Mutations in an antibody Fv modelled against Microbacterium acylphosphatase

The surface covered by the binder is largely helical. One helix presents a tryptophan, a glutamate and several arginines, and a second helix, nearby loops and a short stretch of strand complete the site. The target is an acylphosphatase from Microbacterium, possibly a single domain of the protein, and the binder is an antibody Fv. All structures and all changes in binding come from computation, not experiment.

Target sequence: MRRVRVVVEGVVQGVGFRWSTARQAERRDVVGWVRNAGADRVEAELEGGSDAVDAVVDWMRQGPTGSRVDDIAIEEIAPTGATAFELRPSV

Starting design: VH: QVQLQESGPGLVQPSQSLSITCTVSGFSLTRAEMHWVRQSPGKGLEWLGVILKSGITGYNAAFISRLSISKDNSKSQVFFKMNSLQTNDTAIYFCVRFEYIGEYSSYWGQGTLVTVSA VL: DVLMTQTPLSLPVSLGDQASISCRSSQTLLQGNGETYLEWYLQKPGQSPKLLIYKVSNRYSGVPDRFSGSGSGTDFTLKISRVEAADLGVYYCFQDSEHPPTFGGGTKLEIK

Structure prediction before any mutation:
Amino acid sequence: MRRVRVVVEGVVQGVGFRWSTARQAERRDVVGWVRNAGADRVEAELEGGSDAVDAVVDWMRQGPTGSRVDDIAIEEIAPTGATAFELRPSV
Amino acid sequence: QVQLQESGPGLVQPSQSLSITCTVSGFSLTRAEMHWVRQSPGKGLEWLGVILKSGITGYNAAFISRLSISKDNSKSQVFFKMNSLQTNDTAIYFCVRFEYIGEYSSYWGQGTLVTVSA
Amino acid sequence: DVLMTQTPLSLPVSLGDQASISCRSSQTLLQGNGETYLEWYLQKPGQSPKLLIYKVSNRYSGVPDRFSGSGSGTDFTLKISRVEAADLGVYYCFQDSEHPPTFGGGTKLEIK
Repeated sequence: MRRVRVVVEGVVQGVGFRWSTARQAERRDVVGWVRNAGADRVEAELEGGSDAVDAVVDWMRQGPTGSRVDDIAIEEIAPTGATAFELRPSV
Repeated sequence: QVQLQESGPGLVQPSQSLSITCTVSGFSLTRAEMHWVRQSPGKGLEWLGVILKSGITGYNAAFISRLSISKDNSKSQVFFKMNSLQTNDTAIYFCVRFEYIGEYSSYWGQGTLVTVSA
Repeated sequence: DVLMTQTPLSLPVSLGDQASISCRSSQTLLQGNGETYLEWYLQKPGQSPKLLIYKVSNRYSGVPDRFSGSGSGTDFTLKISRVEAADLGVYYCFQDSEHPPTFGGGTKLEIK
């Protein structure tokens, strides 16, 4: 099991980014959470099999139609044993 | 073995609400993404919405104002409710499981015909 | 929304013929992770659609090898090498690479 913290920056809010990320994660049995942050960021934590986590991250580099990802930051973090994927409130 | 069965009203009058129940067996709804699709002569196959494993919902933009999808994991049931039916909502309504983890598969119910007529 | 355009609308054949059905999307179906969620379904009268091909070219369990899928980006093809009576019906392409999922308009495979 592997867990990452992901921050995408750009035109990533108001375009269905959070919903689409949640679906991509659930389709691959990846758990964690996603939220909007500030005016121009989406933050997530993704936990699952290494290939599954990579697939979700690779999708997030592109994002949904209508988004523009200008930057992505990825940090390896310790797995938490989470059991579900959540949409979290904006910060 | 995976089975999906829709149960709906058959006949509905214009302006009334439609409720359809999809009863599933052979898998847990806590591990499944459940979709609704309808089929009509005028529009063919039309995706309506989804409820994810977690209960997060997504809807076709054309239906979002009048459609809700929910589920009861313990009863193995998915619920479809659509308000303000018109005659052009006459269609066969399907519940569908798309599976993308492990062995890729697609499971469809047999469909339930809903006729909207005065 | 991604528009899925199927051609032809109707494909009359003789049994034993090869059949070819085209599906074109209004935008690429290749995701950033390298996946392309393009499926083919067959619907026989009075039945629900049945999965034939997933991820462009993979045959679903139990589907005969005379069915093959190919394509990439925006252009996809289903081929049937030797049409049998059991193959008659309406074929749909379907994409789930971009939300919302969308279907093609269908291609009716029928006897001349």

Numbering runs sequentially along each chain and follows no antibody scheme. Binder residues are marked VH or VL, and unmarked residues belong to the target. Each step mutates the incumbent, the best design so far, and is compared with it.

Step 1 changes VH serine 54 to lysine in CDR-H2, where the serine hydrogen bonds to Glu26. Predicted affinity is lower. The lysine lies against Glu26 and bonds to it through the backbone, but forms no salt bridge. Losing the short hydroxyl side chain may be the cost, and a new salt bridge between VL Asp96 and Arg27 does not make up for it. The starting design remains the incumbent.

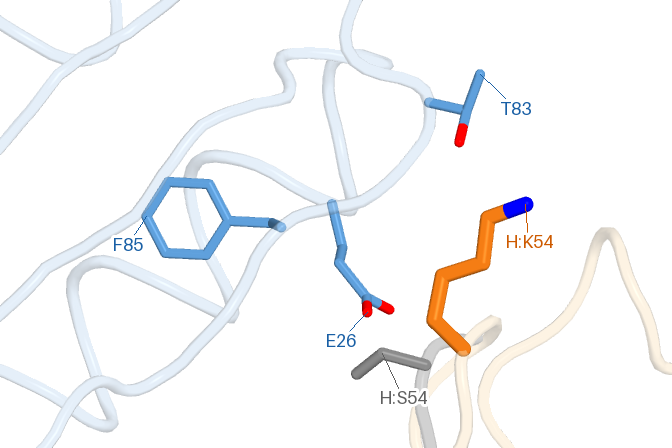
VH serine 54 to lysine, with the old side chain in gray, the new one in orange, and target residues Glu26, Thr83 and Phe85 in blue. In every panel, a dashed line is a polar contact in that particular model; some don't hold up in repeat predictions, and the text doesn't count them.

Step 2 converts VH isoleucine 101, a CDR-H3 residue resting against Arg27, to leucine. The mutation is predicted to be neutral and is not kept. The leucine makes no lasting contact with the target, which suggests that the isoleucine's packing contributes little.

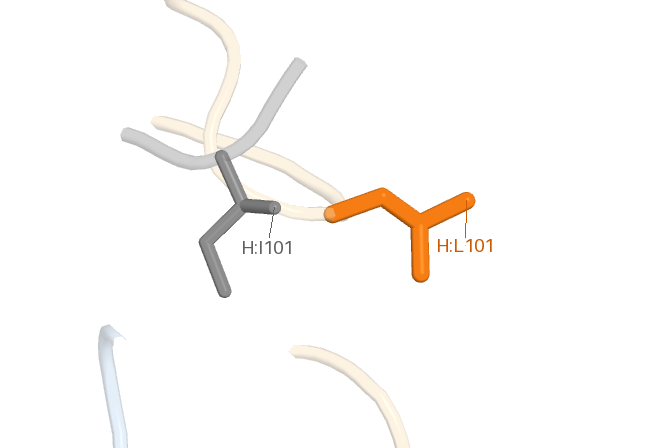
VH isoleucine 101 to leucine, with the old binder laid onto the new pose and no target residue near enough to draw.

In step 3, VH leucine 52, which sits against Arg23 and Glu26 from CDR-H2, goes to arginine. The variant ranks far worse and is discarded. It cannot be placed on the target with confidence, so its contacts are unknown. A long, positive side chain could plausibly crowd this spot and repel Arg23, despite the nearby glutamate.

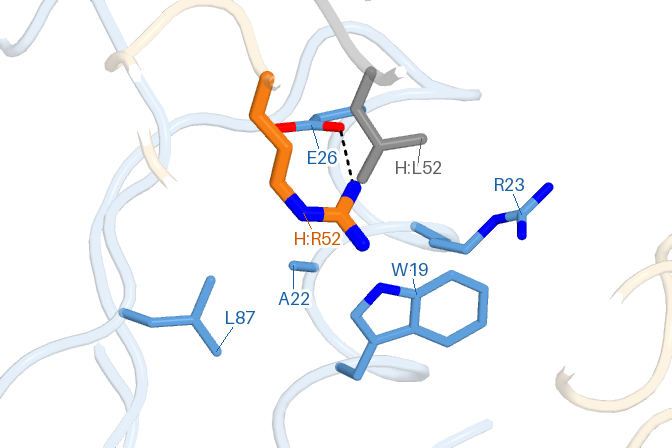
VH leucine 52 to arginine, shown with Trp19, Ala22, Arg23, Glu26 and Leu87.

Step 4 combines VH leucine 52 to asparagine with two CDR-L1 mutations, VL asparagine 33 to serine and VL tyrosine 37 to aspartate. Beforehand, the leucine contacts Arg23 and Glu26, the asparagine touches Asp58, and the tyrosine lies along Arg27 and hydrogen bonds to Arg28. Predicted affinity is about the same, and the incumbent stays. VH Asn52 hydrogen bonds to Glu26 and VL Asp37 pairs with Arg27, while VL Ser33 only brushes its neighbours. Elsewhere, VL Gln31 gains a hydrogen bond to Gln24 and VL Glu35 a salt bridge to Arg28. The new polar contacts may simply offset the lost packing.

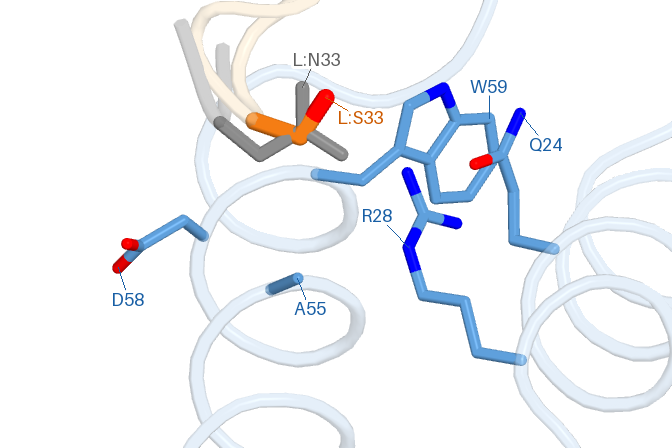
VL asparagine 33 to serine, shown with Gln24, Arg28, Ala55, Asp58 and Trp59.

Step 5 pairs VL glycine 32 to arginine with VL aspartate 96 to asparagine. The glycine, in CDR-L1, bonds to Gln62 through its backbone, and the aspartate, in CDR-L3, forms a salt bridge with Arg23. Together they are predicted to be strongly deleterious, and both are dropped. No reliable complex emerges. The loop may need glycine's compactness or flexibility, and the pair also makes the binder more positive opposite an arginine-rich surface, but these effects cannot be separated.

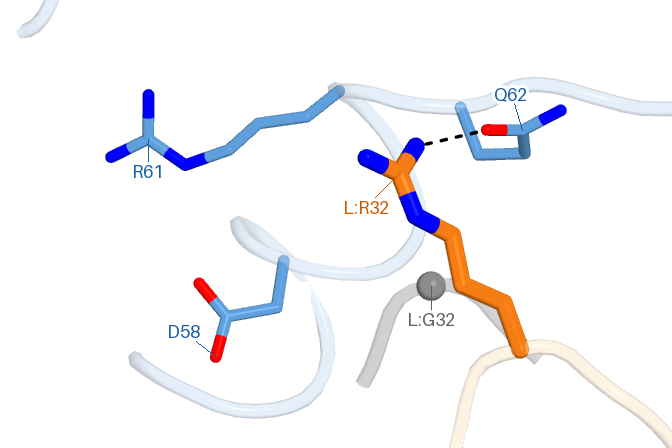
VL glycine 32 to arginine, shown with Asp58, Arg61 and Gln62.

Step 6 introduces VH lysine 53 to aspartate, VH serine 54 to glycine and VL glycine 32 to aspartate. The lysine packs and hydrogen bonds with Glu26 and forms a salt bridge with Asp29, the serine bonds to Glu26, and the glycine backbone meets Gln62. Predicted affinity is much lower, leaving the incumbent in place. The binding mode is uncertain. VH Asp53 would face the acidic Glu26 and Asp29, and VL Asp32 would lie near Asp58, so repulsion is a reasonable suspect.

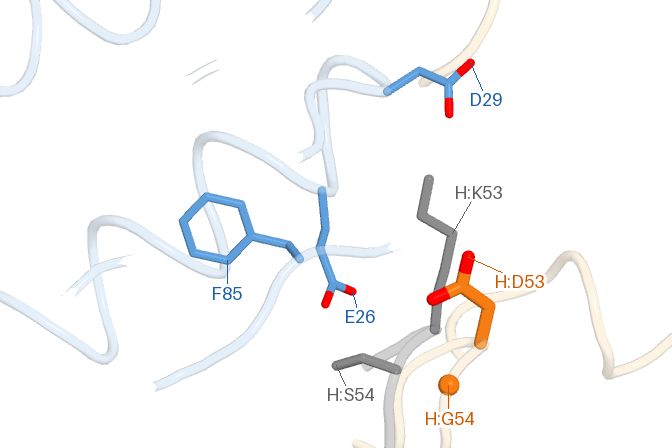
VH lysine 53 to aspartate and VH serine 54 to glycine, laid onto the earlier design's pose with Glu26, Asp29 and Phe85.

Step 7 changes VH lysine 53 to histidine, VH serine 54 to histidine and VL glycine 32 to tyrosine, again replacing residues that hold Glu26, Asp29 and Gln62. This combination also ranks far worse and is set aside. The model finds no dependable placement. Mostly uncharged histidine would be a poor partner for Asp29, and the rings may crowd the loops. Positive, negative and aromatic replacements of VL Gly32 have now all accompanied large predicted losses, though never as single mutations.

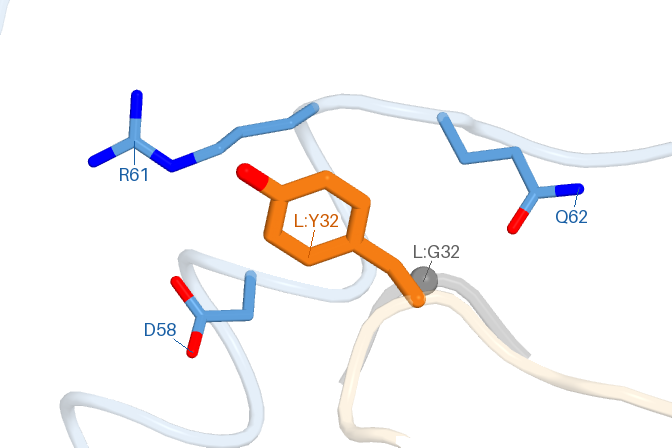
VL glycine 32 to tyrosine, laid onto the earlier design's pose with Asp58, Arg61 and Gln62.

Step 8 takes VH isoleucine 101 to valine and VL histidine 99 to threonine. The isoleucine rests on Arg27, and the histidine, in CDR-L3, on Trp19. The pair is predicted to be beneficial, and the variant becomes the incumbent. The threonine keeps the contact with Trp19, whereas the valine only grazes Arg27. These contacts do not explain the gain, and neither mutation can be credited alone.

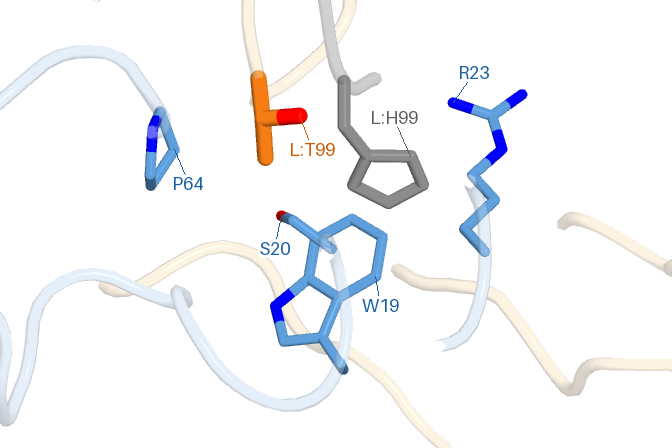
VL histidine 99 to threonine, shown with Trp19, Ser20, Arg23 and Pro64.

Step 9 comprises VH threonine 57 to methionine, VH tyrosine 100 to aspartate and VL aspartate 96 to glutamine. In the incumbent, the threonine is marginally in contact with Trp19, the tyrosine lies against Arg27, and the aspartate pairs with Arg23. The variant ranks about level and is not adopted. VH Met57 remains peripheral, VH Asp100 forms a salt bridge with Arg27, and VL Gln96 hydrogen bonds to Arg23. Moving a negative charge from one arginine to the other may leave the balance unchanged.

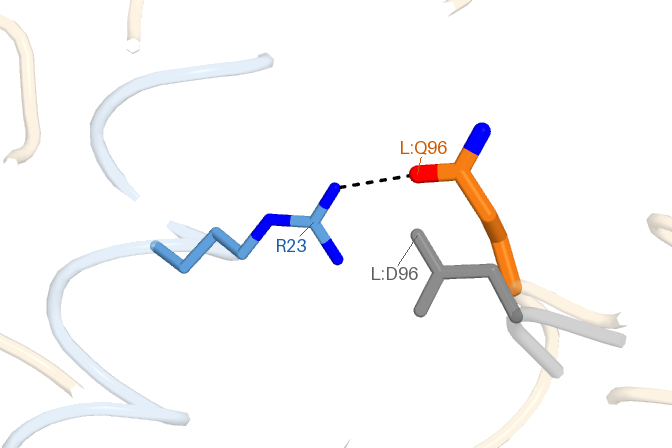
VL aspartate 96 to glutamine, shown with Arg23.

In step 10, VH glutamate 33 goes to aspartate and VH leucine 52 to lysine. The glutamate, in CDR-H1, packs and forms a salt bridge with Arg23, and the leucine now touches Ala22, Arg23 and Glu26. Predicted affinity is far lower, and neither mutation is retained. With no trustworthy pose, the cause can only be inferred: the shorter acid may struggle to reach Arg23, while the lysine, like the arginine of step 3, brings positive charge beside it.

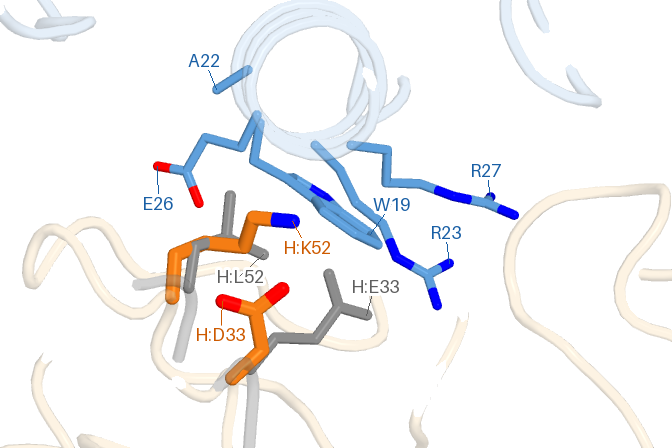
VH leucine 52 to lysine and VH glutamate 33 to aspartate, laid onto the earlier design's pose with Trp19, Ala22, Arg23, Glu26 and Arg27.

Step 11 makes the mutations VH glutamate 33 to arginine, VH leucine 52 to phenylalanine and VL aspartate 96 to threonine. All the original residues contact Arg23, the acids through salt bridges, and the leucine also meets Ala22 and Glu26. The set is predicted to be highly deleterious and is rejected. The complex is not confidently modelled. Arg23 would lose its acidic partners and face another arginine, which could be enough whatever the phenylalanine does.

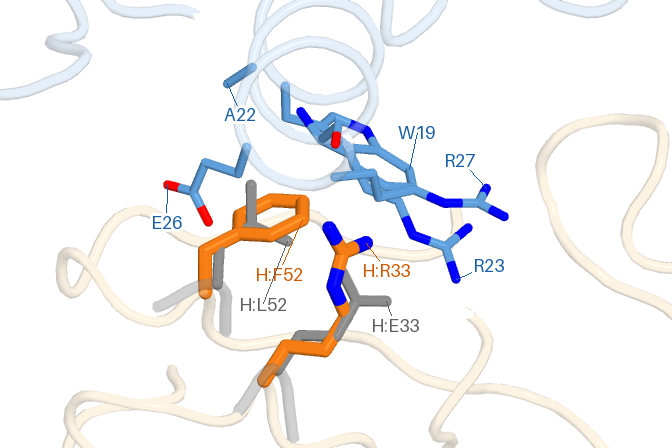
VH leucine 52 to phenylalanine and VH glutamate 33 to arginine, laid onto the earlier design's pose with Trp19, Ala22, Arg23, Glu26 and Arg27.

Step 12 changes VH glycine 58 to tyrosine, VH tyrosine 100 to alanine and VL aspartate 96 to tyrosine. The glycine lies at the fringe of Trp19, VH Tyr100 covers Arg27, and the aspartate pairs with Arg23. The variant ranks much worse, so the incumbent stands. VH Tyr58 does pack against Trp19, but VH Ala100 scarcely reaches Arg27, VL Tyr96 only skims both arginines, and VH Glu33 loses its packing on Arg23. Unlike in step 9, nothing replaces the lost arginine contacts, which probably accounts for the difference.

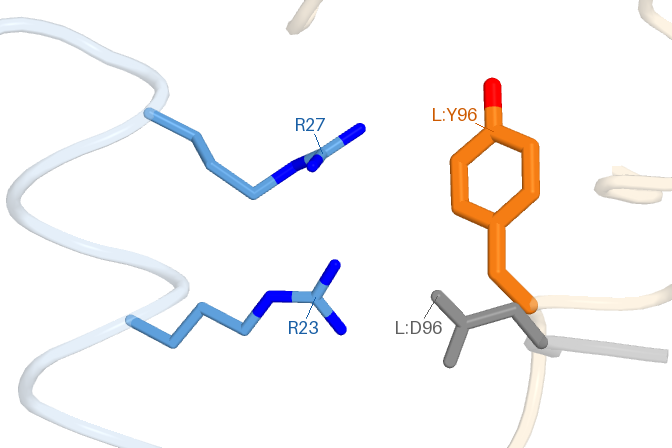
VL aspartate 96 to tyrosine, shown with Arg23 and Arg27.

Step 13 brings together VH serine 54 to isoleucine, VH glycine 58 to arginine and VH tyrosine 100 to histidine. The serine bonds to Glu26 through side chain and backbone, the glycine is just within reach of Trp19, and the tyrosine rests on Arg27. Predicted affinity is essentially unchanged, and the mutations are not carried forward. VH Ile54 keeps the backbone bond and leans on Glu26, VH Arg58 and VH Leu52 pack against Trp19, and VH His100 both packs and hydrogen bonds with Arg27. These gains may be cancelled by the missing serine hydroxyl and by VH Glu33, which stops packing on Arg23 and sits close to the like-charged Glu26.

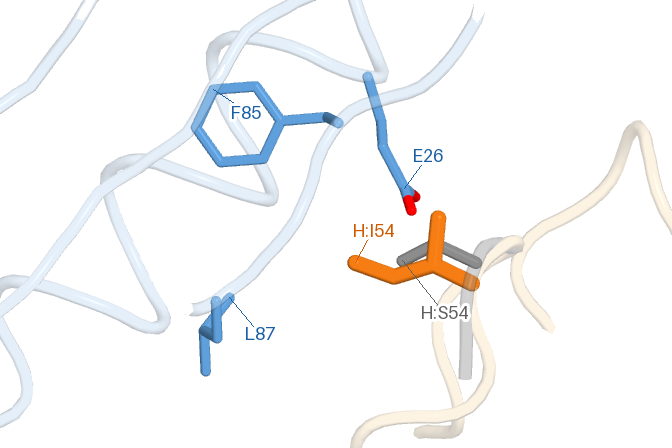
VH serine 54 to isoleucine, shown with Glu26, Phe85 and Leu87.

Step 14 changes VH phenylalanine 98 to tyrosine, VH glutamate 99 to glutamine and VL threonine 99 to histidine, the residue of the starting design. Neither CDR-H3 residue contacts the target consistently, while the threonine touches Trp19. Predicted affinity is higher, and this variant takes over as incumbent. VH Tyr98 and VH Gln99 still make no stable contact, and VL His99 lies against Trp19. Elsewhere, VH Ile56 reaches Phe85, VH Tyr100 hydrogen bonds to Arg23, and the backbone of VL Asp96 bonds to Arg27. An indirect adjustment of the loops is plausible, although no single mutation is isolated.

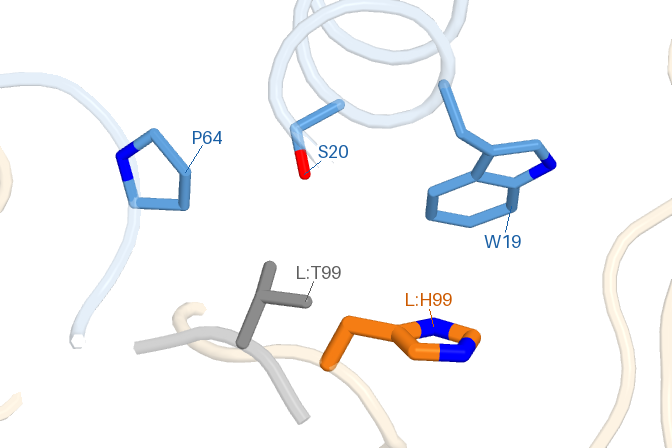
VL threonine 99 to histidine, shown with Trp19, Ser20 and Pro64.

Step 15 converts VL tyrosine 37 to phenylalanine. The tyrosine lies along Arg27, but its original hydrogen bond to Arg28 is absent in the incumbent. The variant ranks better and becomes the new incumbent. Phenylalanine preserves the packing on Arg27, so the benefit may come from removing a hydroxyl that has no partner on the target.

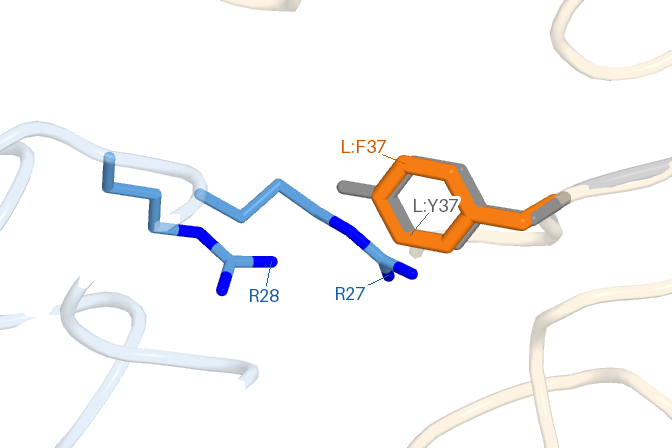
VL tyrosine 37 to phenylalanine, shown with Arg27 and Arg28.

The best design overall is the product of step 15. It ranks far better than the start, and its interface is predicted with confidence. It carries VH phenylalanine 98 to tyrosine, VH glutamate 99 to glutamine, VH isoleucine 101 to valine and VL tyrosine 37 to phenylalanine, with VL His99 restored.

Final design: VH: QVQLQESGPGLVQPSQSLSITCTVSGFSLTRAEMHWVRQSPGKGLEWLGVILKSGITGYNAAFISRLSISKDNSKSQVFFKMNSLQTNDTAIYFCVRYQYVGEYSSYWGQGTLVTVSA VL: DVLMTQTPLSLPVSLGDQASISCRSSQTLLQGNGETFLEWYLQKPGQSPKLLIYKVSNRYSGVPDRFSGSGSGTDFTLKISRVEAADLGVYYCFQDSEHPPTFGGGTKLEIK

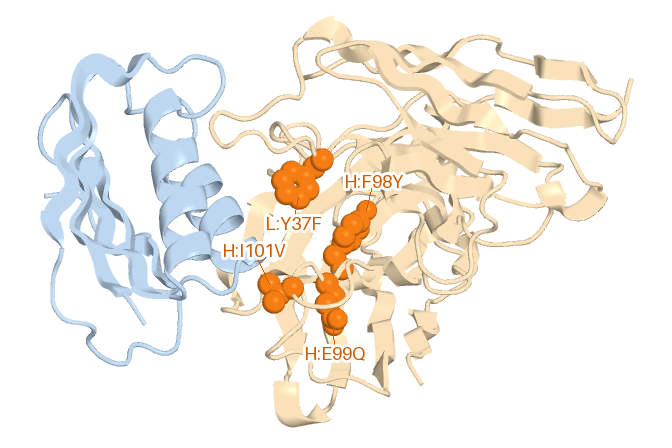
The whole final complex, with the target in pale blue, the binder in pale orange and side chains that differ from the start as orange spheres.

The predictions favor a binder that meets the target's arginines with acids and aromatic rings. In the best design, VH Glu33 pairs with Arg23, VL Asp96 with Arg23 and Arg27, and VL Glu35 with Arg28. VH Tyr100 and VL Phe37 lie against Arg27, with phenylalanine preferred to tyrosine at the latter position, and the small VH Val101 packs on Arg28 and Asp29. The acidic patch of Glu26 and Asp29 is suited by a positive residue at VH 53 and a small hydrogen-bond donor at VH 54. Trp19 is covered by VH Val50, Leu52 and Ile56 and by VL His99, with VH Ile56 extending to the strand from Phe85 to Leu87. At the other side of the site, VL Gln31 rests on Trp59, the backbone of VL Gly32 bonds to Gln62, and VL Gln27 and VL Glu98 bond to Thr65.

The predictions argue against a long, positive side chain at VH 52, where leucine or a compact polar residue fits, and against lysine at VH 54. On weaker evidence, drawn from combined mutations, they also discourage replacing VH Glu33, VH Lys53 or VL Gly32, or stripping Arg23 and Arg27 of their partners without supplying new ones.